# Designing a minibinder for a Treponema primitia DNA-binding protein

The target is a DNA-binding protein from Treponema primitia, or possibly one domain of it.

Target sequence: MINDAMVQGLKAYIKEHYVLRGDYPLANDFKPYPIDTQKQGIMPSLDKLSSEMGGYIKKRRSSQTFAVLLDKLREEKGLTPAQLYEGAWIDRRLYSKIIGNRYYHPVKNTVIALGLSLKLSMPEMEELLSSAGFVLNNSSIFDLAIMFCLDNKIYDIYDVNVLLLEADQKVLCRE

Starting binder sequence: DKDLSREEKLAILKAMALETKNLFKAGKIKRGYKAYHDFLRFYERNVRGDPDYEPDFNPDDYPADQ

This is the structural model for those sequences.
């Protein structure tokens, strides 16, 4: 179970890595793309979008890709569906909706819980989150707690939720 | 009905999380999900401020524990 050293390690991690919104220089010169009617219709417009925004948009359009990626990761990790959703503290009905409904977009906490049950590395978790349109960032204490867990290979959602409670954050898997 | 401190709520939630973990590890899946739903009910009512929250637990979805 989580001990005092882990709790203090989490608190130190948050203190070291936390960036208040506005305190960290914007590293990205993210420019808004112009709205141009000439580029909205046909293949030449799509080619331009593909080259400048395609990677970002493809990740944002990946609800079917999320379910496919999730099931692929489950098979690679050698888990039954029940082992996956039980380890995430989600029930069969929610899991069936996630896998079977291409238009259903799970909330971020559900994606994180599934990734922890799969014991994903940080890059694997970021890929799974991105496929559902989410990111982890250092201006969120909740996200830092998740990153701490991944860095320390803390995957049991019961232990993760204890750490979240210690950091006064919401727990995973409300639903 | 209870005026619990933060520390008291945290201690109760930690005990519930440990019980849930131990039930799943013992292969008691039905009791594990019940314990999880009891944890969620306490959390939502006493920490998240939703006093009418009731989780959707259906014991018929799970086989009897051995």
């Amino acid at each position: 179970m989580i001990n005092d050293a882990m709790v203090q390690g989490l608190k130190a991690y948050i203190k070291e890595h936390y960036v208040l919104r506005g305190d960290y220089p914007l590293a990205n010169d993210f420019k808004p793309y112009p709205i141009d009617t000439q580029k909205q219709g046909i293949m030449p417009s799509l080619d331009k979008l593909s080259s400048e925004m395609g990677g970002y948009i493809k990740k944002r359009r990946s609800s079917q890709t999320f379910a496919v990626l999730l099931d692929k990761l489950r098979e690679e990790k050698g888990l039954t569906p029940a082992q996956l959703y039980e380890g995430a503290w989600i029930d069969r009905r929610l899991y069936s909706k996630i896998i079977g409904n291409r238009y259903y977009h799970p909330v971020k906490n559900t994606v994180i819980a599934l990734g922890l049950s799969l014991k994903l590395s940080m890059p694997e978790m970021e890929e799974l989150l991105s496929s559902a349109g989410f990111v982890l960032n250092n201006s969120s204490i909740f996200d830092l707690a998740i990153m701490f867990c991944l860095d320390n290979k803390i995957y049991d959602i019961y232990d993760v939720n204890v750490l979240l409670l210690e950091a006064d954050q919401k727990v995973l898997c409300r639903e | 009905d209870k005026d619990l401190s933060r520390e008291e709520k945290l201690a109760i939630l930690k005990a519930m999380a440990l019980e849930t973990k131990n039930l799943f590890k013992a292969g008691k899946i039905k009791r594990g999900y019940k314990a999880y739903h009891d944890f969620l009910r306490f959390y939502e009512r006493n920490v998240r401020g939703d006093p009418d929250y009731e989780p959707d637990f259906n014991p018929d979805d799970y086989p009897a524990d051995q």

All structures and binding outcomes here come from computation, and none has been measured.

## Round 1: Tyr33Gln and Glu44Pro

Q: What happens when Tyr33Gln and Glu44Pro are made together in the binder's second helix?

A: The pair is predicted to impair binding severely. In the starting design, Tyr33 rests against the target's Glu86, Ile90 and Asp91 and hydrogen-bonds to the Ile90 backbone, while Glu44 forms a salt bridge with the target's Arg174. The variant cannot be placed reliably on the target. Glutamine lacks the broad aromatic face, and proline removes a charge and tends to disrupt helices, so either could be responsible. The starting design remains the template, the best design so far, on which the next mutation is made.

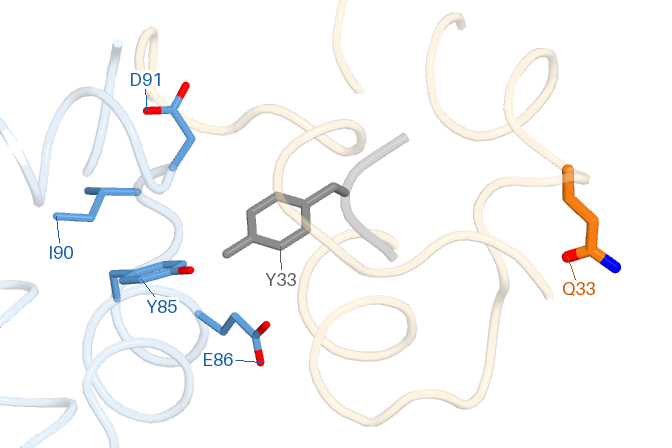
Tyr33Gln near the target's Glu86, Ile90 and Asp91, with the variant laid onto the earlier pose, the old side chain gray, the new one orange and target residues blue. The close-ups each come from a single predicted structure, whose polar contacts are dashed; only those that persist from model to model count as bonds in the text.

## Round 2: Tyr36Phe

Q: How does the binder fare with Tyr36Phe, which removes a hydroxyl from the second helix?

A: It ranks better. Tyr36 lies against the target's Trp89 and hydrogen-bonds to the backbones of Trp89 and Cys173. Phenylalanine gives up those bonds but keeps the ring contact. A buried hydroxyl must repay the cost of leaving water, and perhaps this one does not, making a plain hydrophobic ring the better fit. Tyr36Phe joins the template.

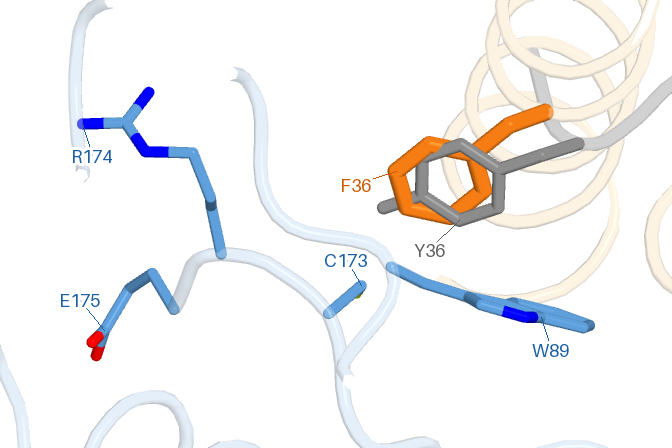
Tyr36Phe with the target's Trp89, Cys173, Arg174 and Glu175.

## Round 3: Phe24Leu

Q: What does Phe24Leu, in the binder's first helix, do to the prediction?

A: The variant is a poorer predicted binder. Both side chains touch the target's Trp89, but leucine is smaller and has no flat ring, so it may cover the tryptophan less well. Elsewhere, the binder's Tyr33 trades the target's Glu86 for Trp89, and its Tyr62 reaches the target's Asp91. The template keeps Phe24.

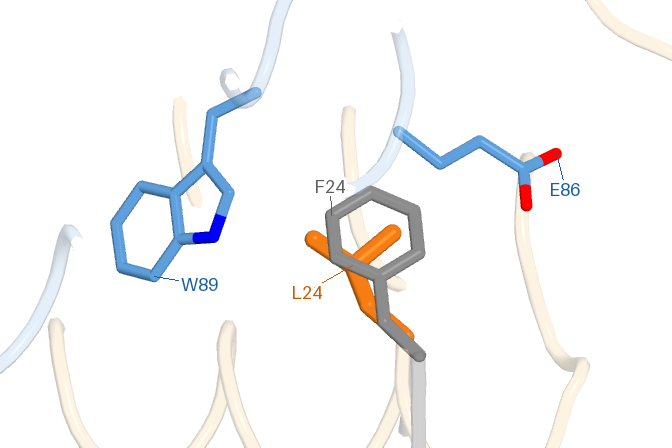
Phe24Leu beside the target's Glu86 and Trp89.

## Round 4: Ala17Gln

Q: Suppose the first helix gains a longer, polar side chain through Ala17Gln. What follows?

A: This mutation is predicted to impair binding. Ala17 sits against the target's Trp89 and Tyr158. Glutamine keeps Tyr158 and adds a hydrogen bond to the target's Asn161, but loses Trp89, and the binder's Tyr43 lets go of the target's Val171. The new bond apparently cannot make up for placing a polar amide in largely hydrophobic surroundings. The mutation is dropped.

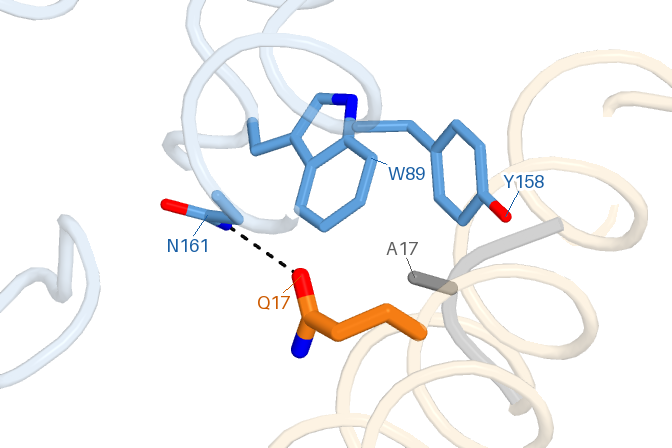
Ala17Gln among the target's Trp89, Tyr158 and Asn161.

## Round 5: Lys14Gln

Q: Where does Lys14Gln, which neutralizes a charge in the first helix, leave the design?

A: It ranks far worse than the template. Lys14 does two jobs, lying against the target's Val162 and forming a salt bridge with the target's Glu166. With glutamine, no dependable bound arrangement emerges. The likely reason is that a shorter, uncharged side chain cannot replace lysine's combination of a hydrocarbon stem and a positive tip. Lys14 stays.

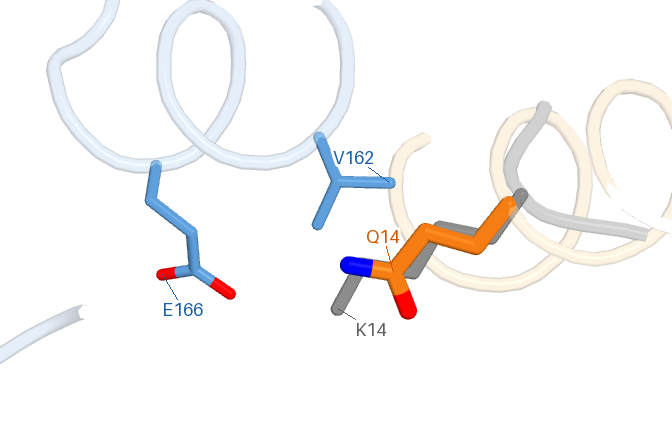
Lys14Gln with the target's Val162 and Glu166.

## Round 6: Ala17Glu

Q: And if Ala17Glu puts a negative charge in the first helix?

A: The result is a poorer predicted binder. Glutamate retains alanine's contact with the target's Tyr158 but not with Trp89, and the binder adopts a different pose. There the new carboxylate lies close to the target's Asp156 and Asp159. Repulsion between like charges plausibly adds to the polarity problem suggested by glutamine. The template is unchanged.

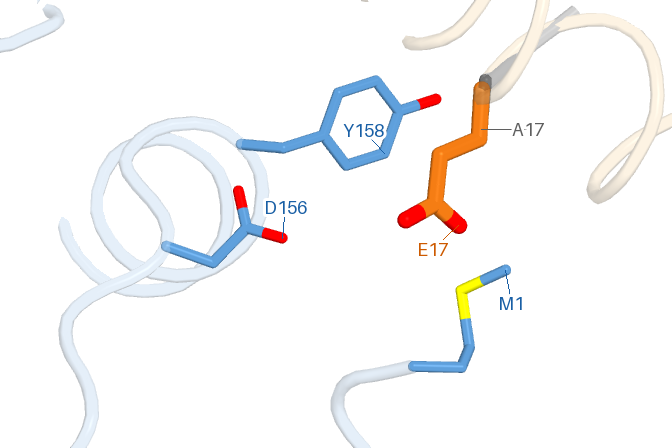
Ala17Glu with the target's Met1, Asp156 and Tyr158, the old binder laid onto the new pose.

## Round 7: Lys14Ser

Q: What comes of Lys14Ser, which puts a small polar residue in the first helix?

A: Predicted binding is greatly impaired. Serine only grazes the target's Val162, and the salt bridge to Glu166 is gone. New contacts from the binder's Tyr33 and Tyr62, to the target's Trp89 and Asp91 respectively, do not rescue it. Together with glutamine, this suggests that the position needs reach, positive charge or both, so the lysine is retained.

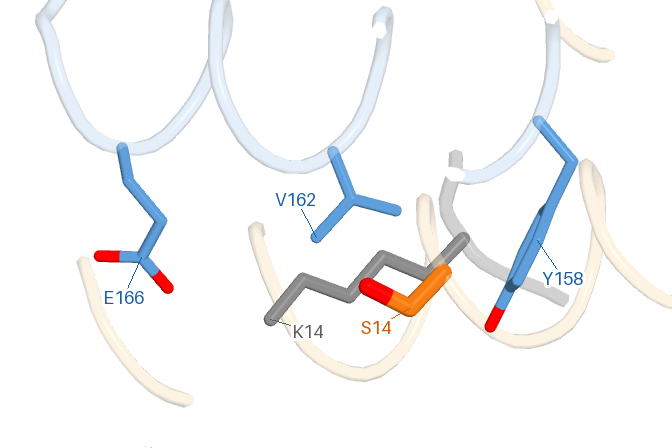
Lys14Ser near the target's Tyr158, Val162 and Glu166.

## Round 8: Phe57Glu

Q: Moving to the binder's C-terminal loop, how does Phe57Glu compare with the template?

A: It is a much poorer predicted binder. In the template, Phe57 leans on the target's Asp91. Glutamate still touches that residue and gains a salt bridge with the target's Arg93, but it also sets one negative charge beside another. That repulsion, or the loss of a ring that may steady the loop, seems to outweigh the bridge. Phe57 is kept.

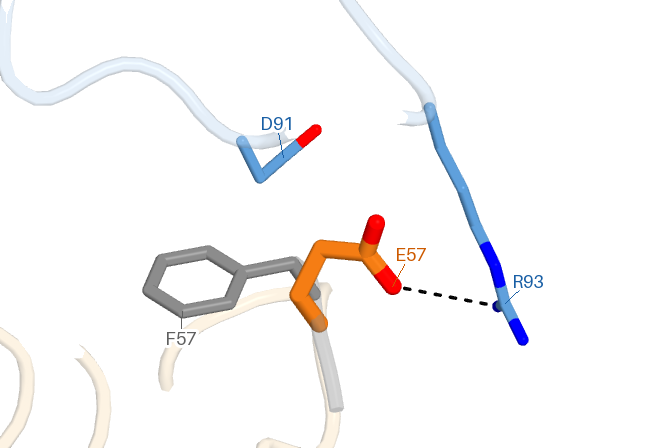
Phe57Glu beside the target's Asp91 and Arg93.

## Round 9: Arg6Ala

Q: What is the effect of Arg6Ala, near the beginning of the first helix?

A: The design ranks worse. Arg6 forms a salt bridge with the target's Asp168, whereas alanine makes no lasting contact with the target. The long, positive side chain probably helps tether this end of the helix to an acidic patch. The template keeps its arginine.

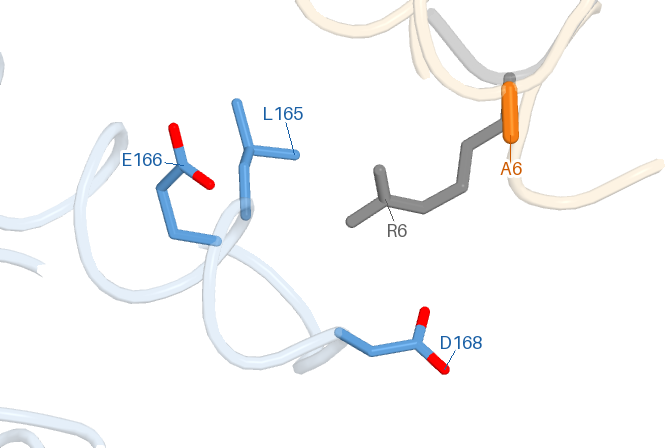
Arg6Ala with the target's Leu165, Glu166 and Asp168.

## Round 10: Ala17Leu

Q: How does Ala17Leu, a larger nonpolar side chain in the first helix, turn out?

A: Leucine is predicted to improve binding. It preserves alanine's contacts with the target's Trp89 and Tyr158 and extends to Asn161, Val162 and Leu165. The binder's Tyr33 also settles against the target's Trp89 and gains hydrogen bonds to the backbones of Trp89 and Asp91, while contacts with the target's Glu86 are lost.

Glutamine and glutamate also add bulk here, yet both rank worse than alanine. The inference is that this site has spare room and rewards filling it with hydrocarbon. The template now carries Ala17Leu as well as Tyr36Phe.

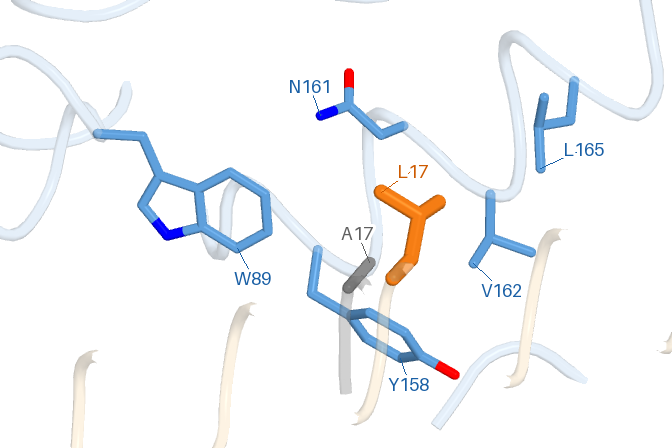
Ala17Leu among the target's Trp89, Tyr158, Asn161, Val162 and Leu165.

## Round 11: Asp61Ala

Q: What happens when Asp61Ala removes a charge from the binder's loop?

A: The variant ranks about level with the template. Asp61 meets the target's Arg93 through both a salt bridge and a backbone hydrogen bond, and alanine keeps only the latter. The bridge seems to contribute little, as can happen in a flexible loop where water competes for the charges. The mutation is not adopted.

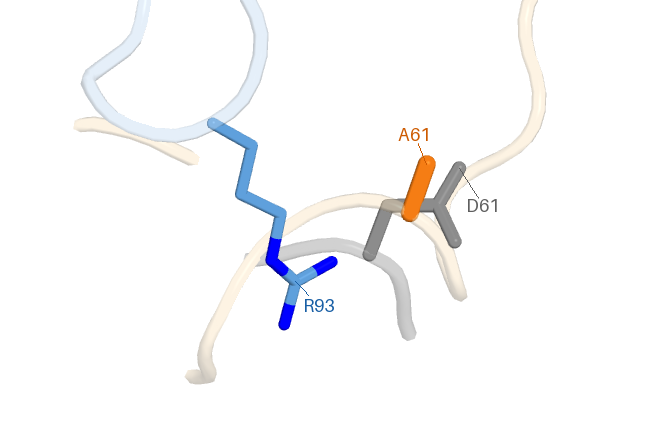
Asp61Ala next to the target's Arg93.

## Round 12: Asp61Trp

Q: What about a large aromatic residue at the same loop position, Asp61Trp?

A: Predicted binding is essentially unchanged. Tryptophan lies against the target's Arg93, replacing both the salt bridge and the backbone hydrogen bond. Since acidic, small and aromatic side chains all fare alike, this position appears tolerant. Asp61 remains in the template.

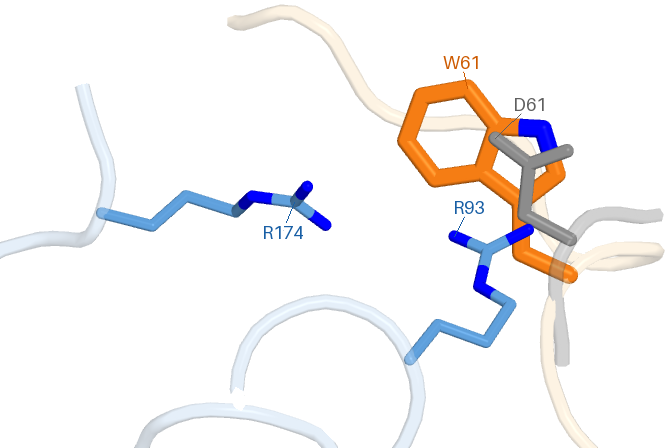
Asp61Trp with the target's Arg93 and Arg174.

## Round 13: Phe42Tyr and Tyr43Phe

Q: Phe42Tyr and Tyr43Phe move a hydroxyl between neighbors in the second helix. How does that rank?

A: The double mutant is a better predicted binder. Position 42 has no persistent target contact with either ring. Tyr43 touches the target's Leu165 and Gln169 and hydrogen-bonds to the Gln169 backbone, whereas Phe43 lies against Leu165 and Lys170. The binder's Arg48 also loses its contacts with the target's Asp168 and Gln169.

As at position 36, a plain ring may suit a hydrophobic patch better, but Tyr42 could be helping the binder's own fold, and neither mutation is tested alone. Both enter the template.

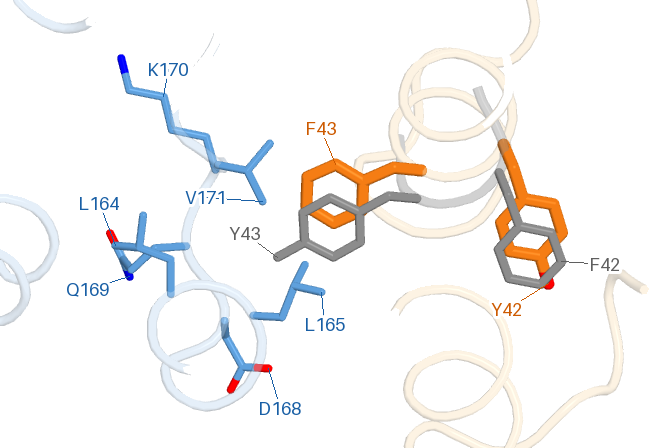
Tyr43Phe and Phe42Tyr, shown with the target's stretch from Leu164 to Val171, including Leu165, Gln169 and Lys170.

## Round 14: Thr20Leu and Phe24Tyr

Q: What results from combining Thr20Leu and Phe24Tyr, one turn apart in the first helix?

A: Together they rank far worse. Both positions touch the target's Trp89 before and after, and Tyr24 adds contacts with Glu86 and Ile90 and hydrogen bonds to the Tyr85 and Ile90 backbones. However, the pose shifts. The binder's Leu17 and Tyr33 lose Trp89, its Lys21 loses a salt bridge to the target's Asp156, and its Arg6 comes near the target's similarly charged Lys11.

Extra bulk around the tryptophan may push the binder out of position, though the blame cannot be assigned to either mutation alone. Neither is kept.

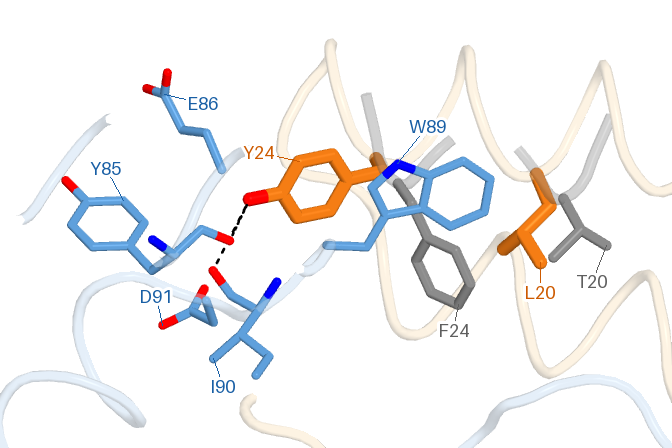
Phe24Tyr and Thr20Leu with the target's Tyr85, Glu86, Trp89 and Ile90, the old binder laid onto the new pose.

## Round 15: Lys25Asp

Q: How does the design respond to Lys25Asp, a charge reversal in the first helix?

A: Its rank hardly moves. Neither lysine nor aspartate holds a contact with the target, which probably explains why the charge matters so little here. The template stays as it is.

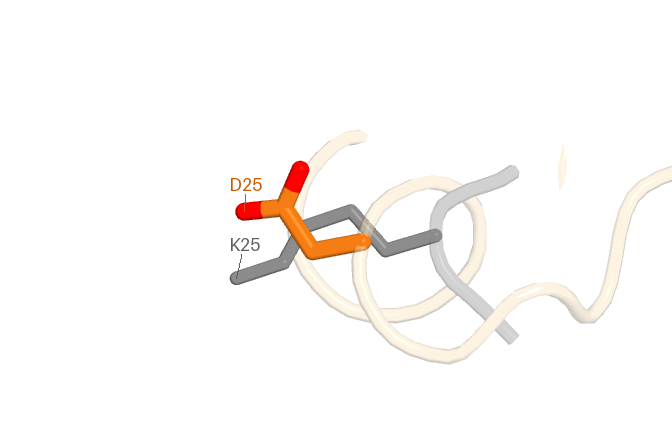
Lys25Asp, with no target residue close enough to be drawn.

## What this target wants from a binder

The best design is the template from round 13, carrying Ala17Leu, Tyr36Phe, Phe42Tyr and Tyr43Phe. It ranks far better than the starting design, and its interface is predicted with confidence.

Final binder sequence: DKDLSREEKLAILKAMLLETKNLFKAGKIKRGYKAFHDFLRYFERNVRGDPDYEPDFNPDDYPADQ

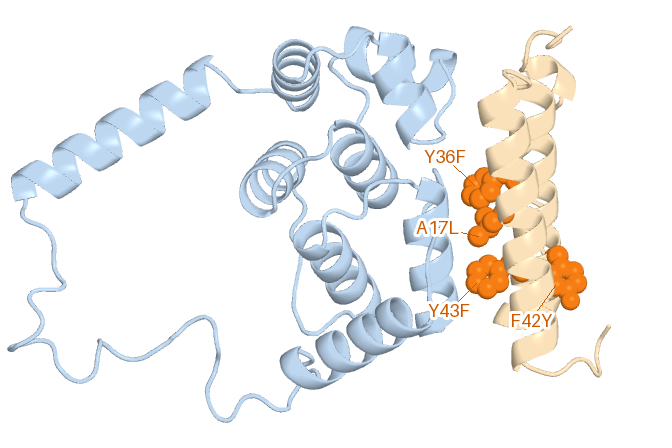
The final complex, with the target pale blue, the binder pale orange and side chains that differ from the start as orange spheres.

The predictions favor a hydrophobic core built around the target's Trp89 and Leu165. The binder's Leu17, Thr20, Phe24, Tyr33 and Phe36 surround Trp89, while Leu10, Leu13, Phe39 and Phe43 cover Leu165, although several of these are never varied alone. Position 17 does best with leucine, and phenylalanine is preferred to leucine at 24 and to tyrosine at 36. Phenylalanine at 43 is supported only in combination with Tyr42.

Around that core, the predictions favor long, positive side chains facing the target's acids, especially Lys14 at Glu166 and also Arg6 at Asp168. The binder's Lys21 makes a similar pair with the target's Asp156 but goes untested. Binder positions 25 and 61 tolerate the changes tried.

The changes to avoid are polar or acidic residues at binder position 17, shorter neutral ones at 14, glutamate at 57, and the combinations Tyr33Gln with Glu44Pro and Thr20Leu with Phe24Tyr. Overall, the predictions favor well-fitted nonpolar surface flanked by complementary charges over simply adding hydrogen bonds.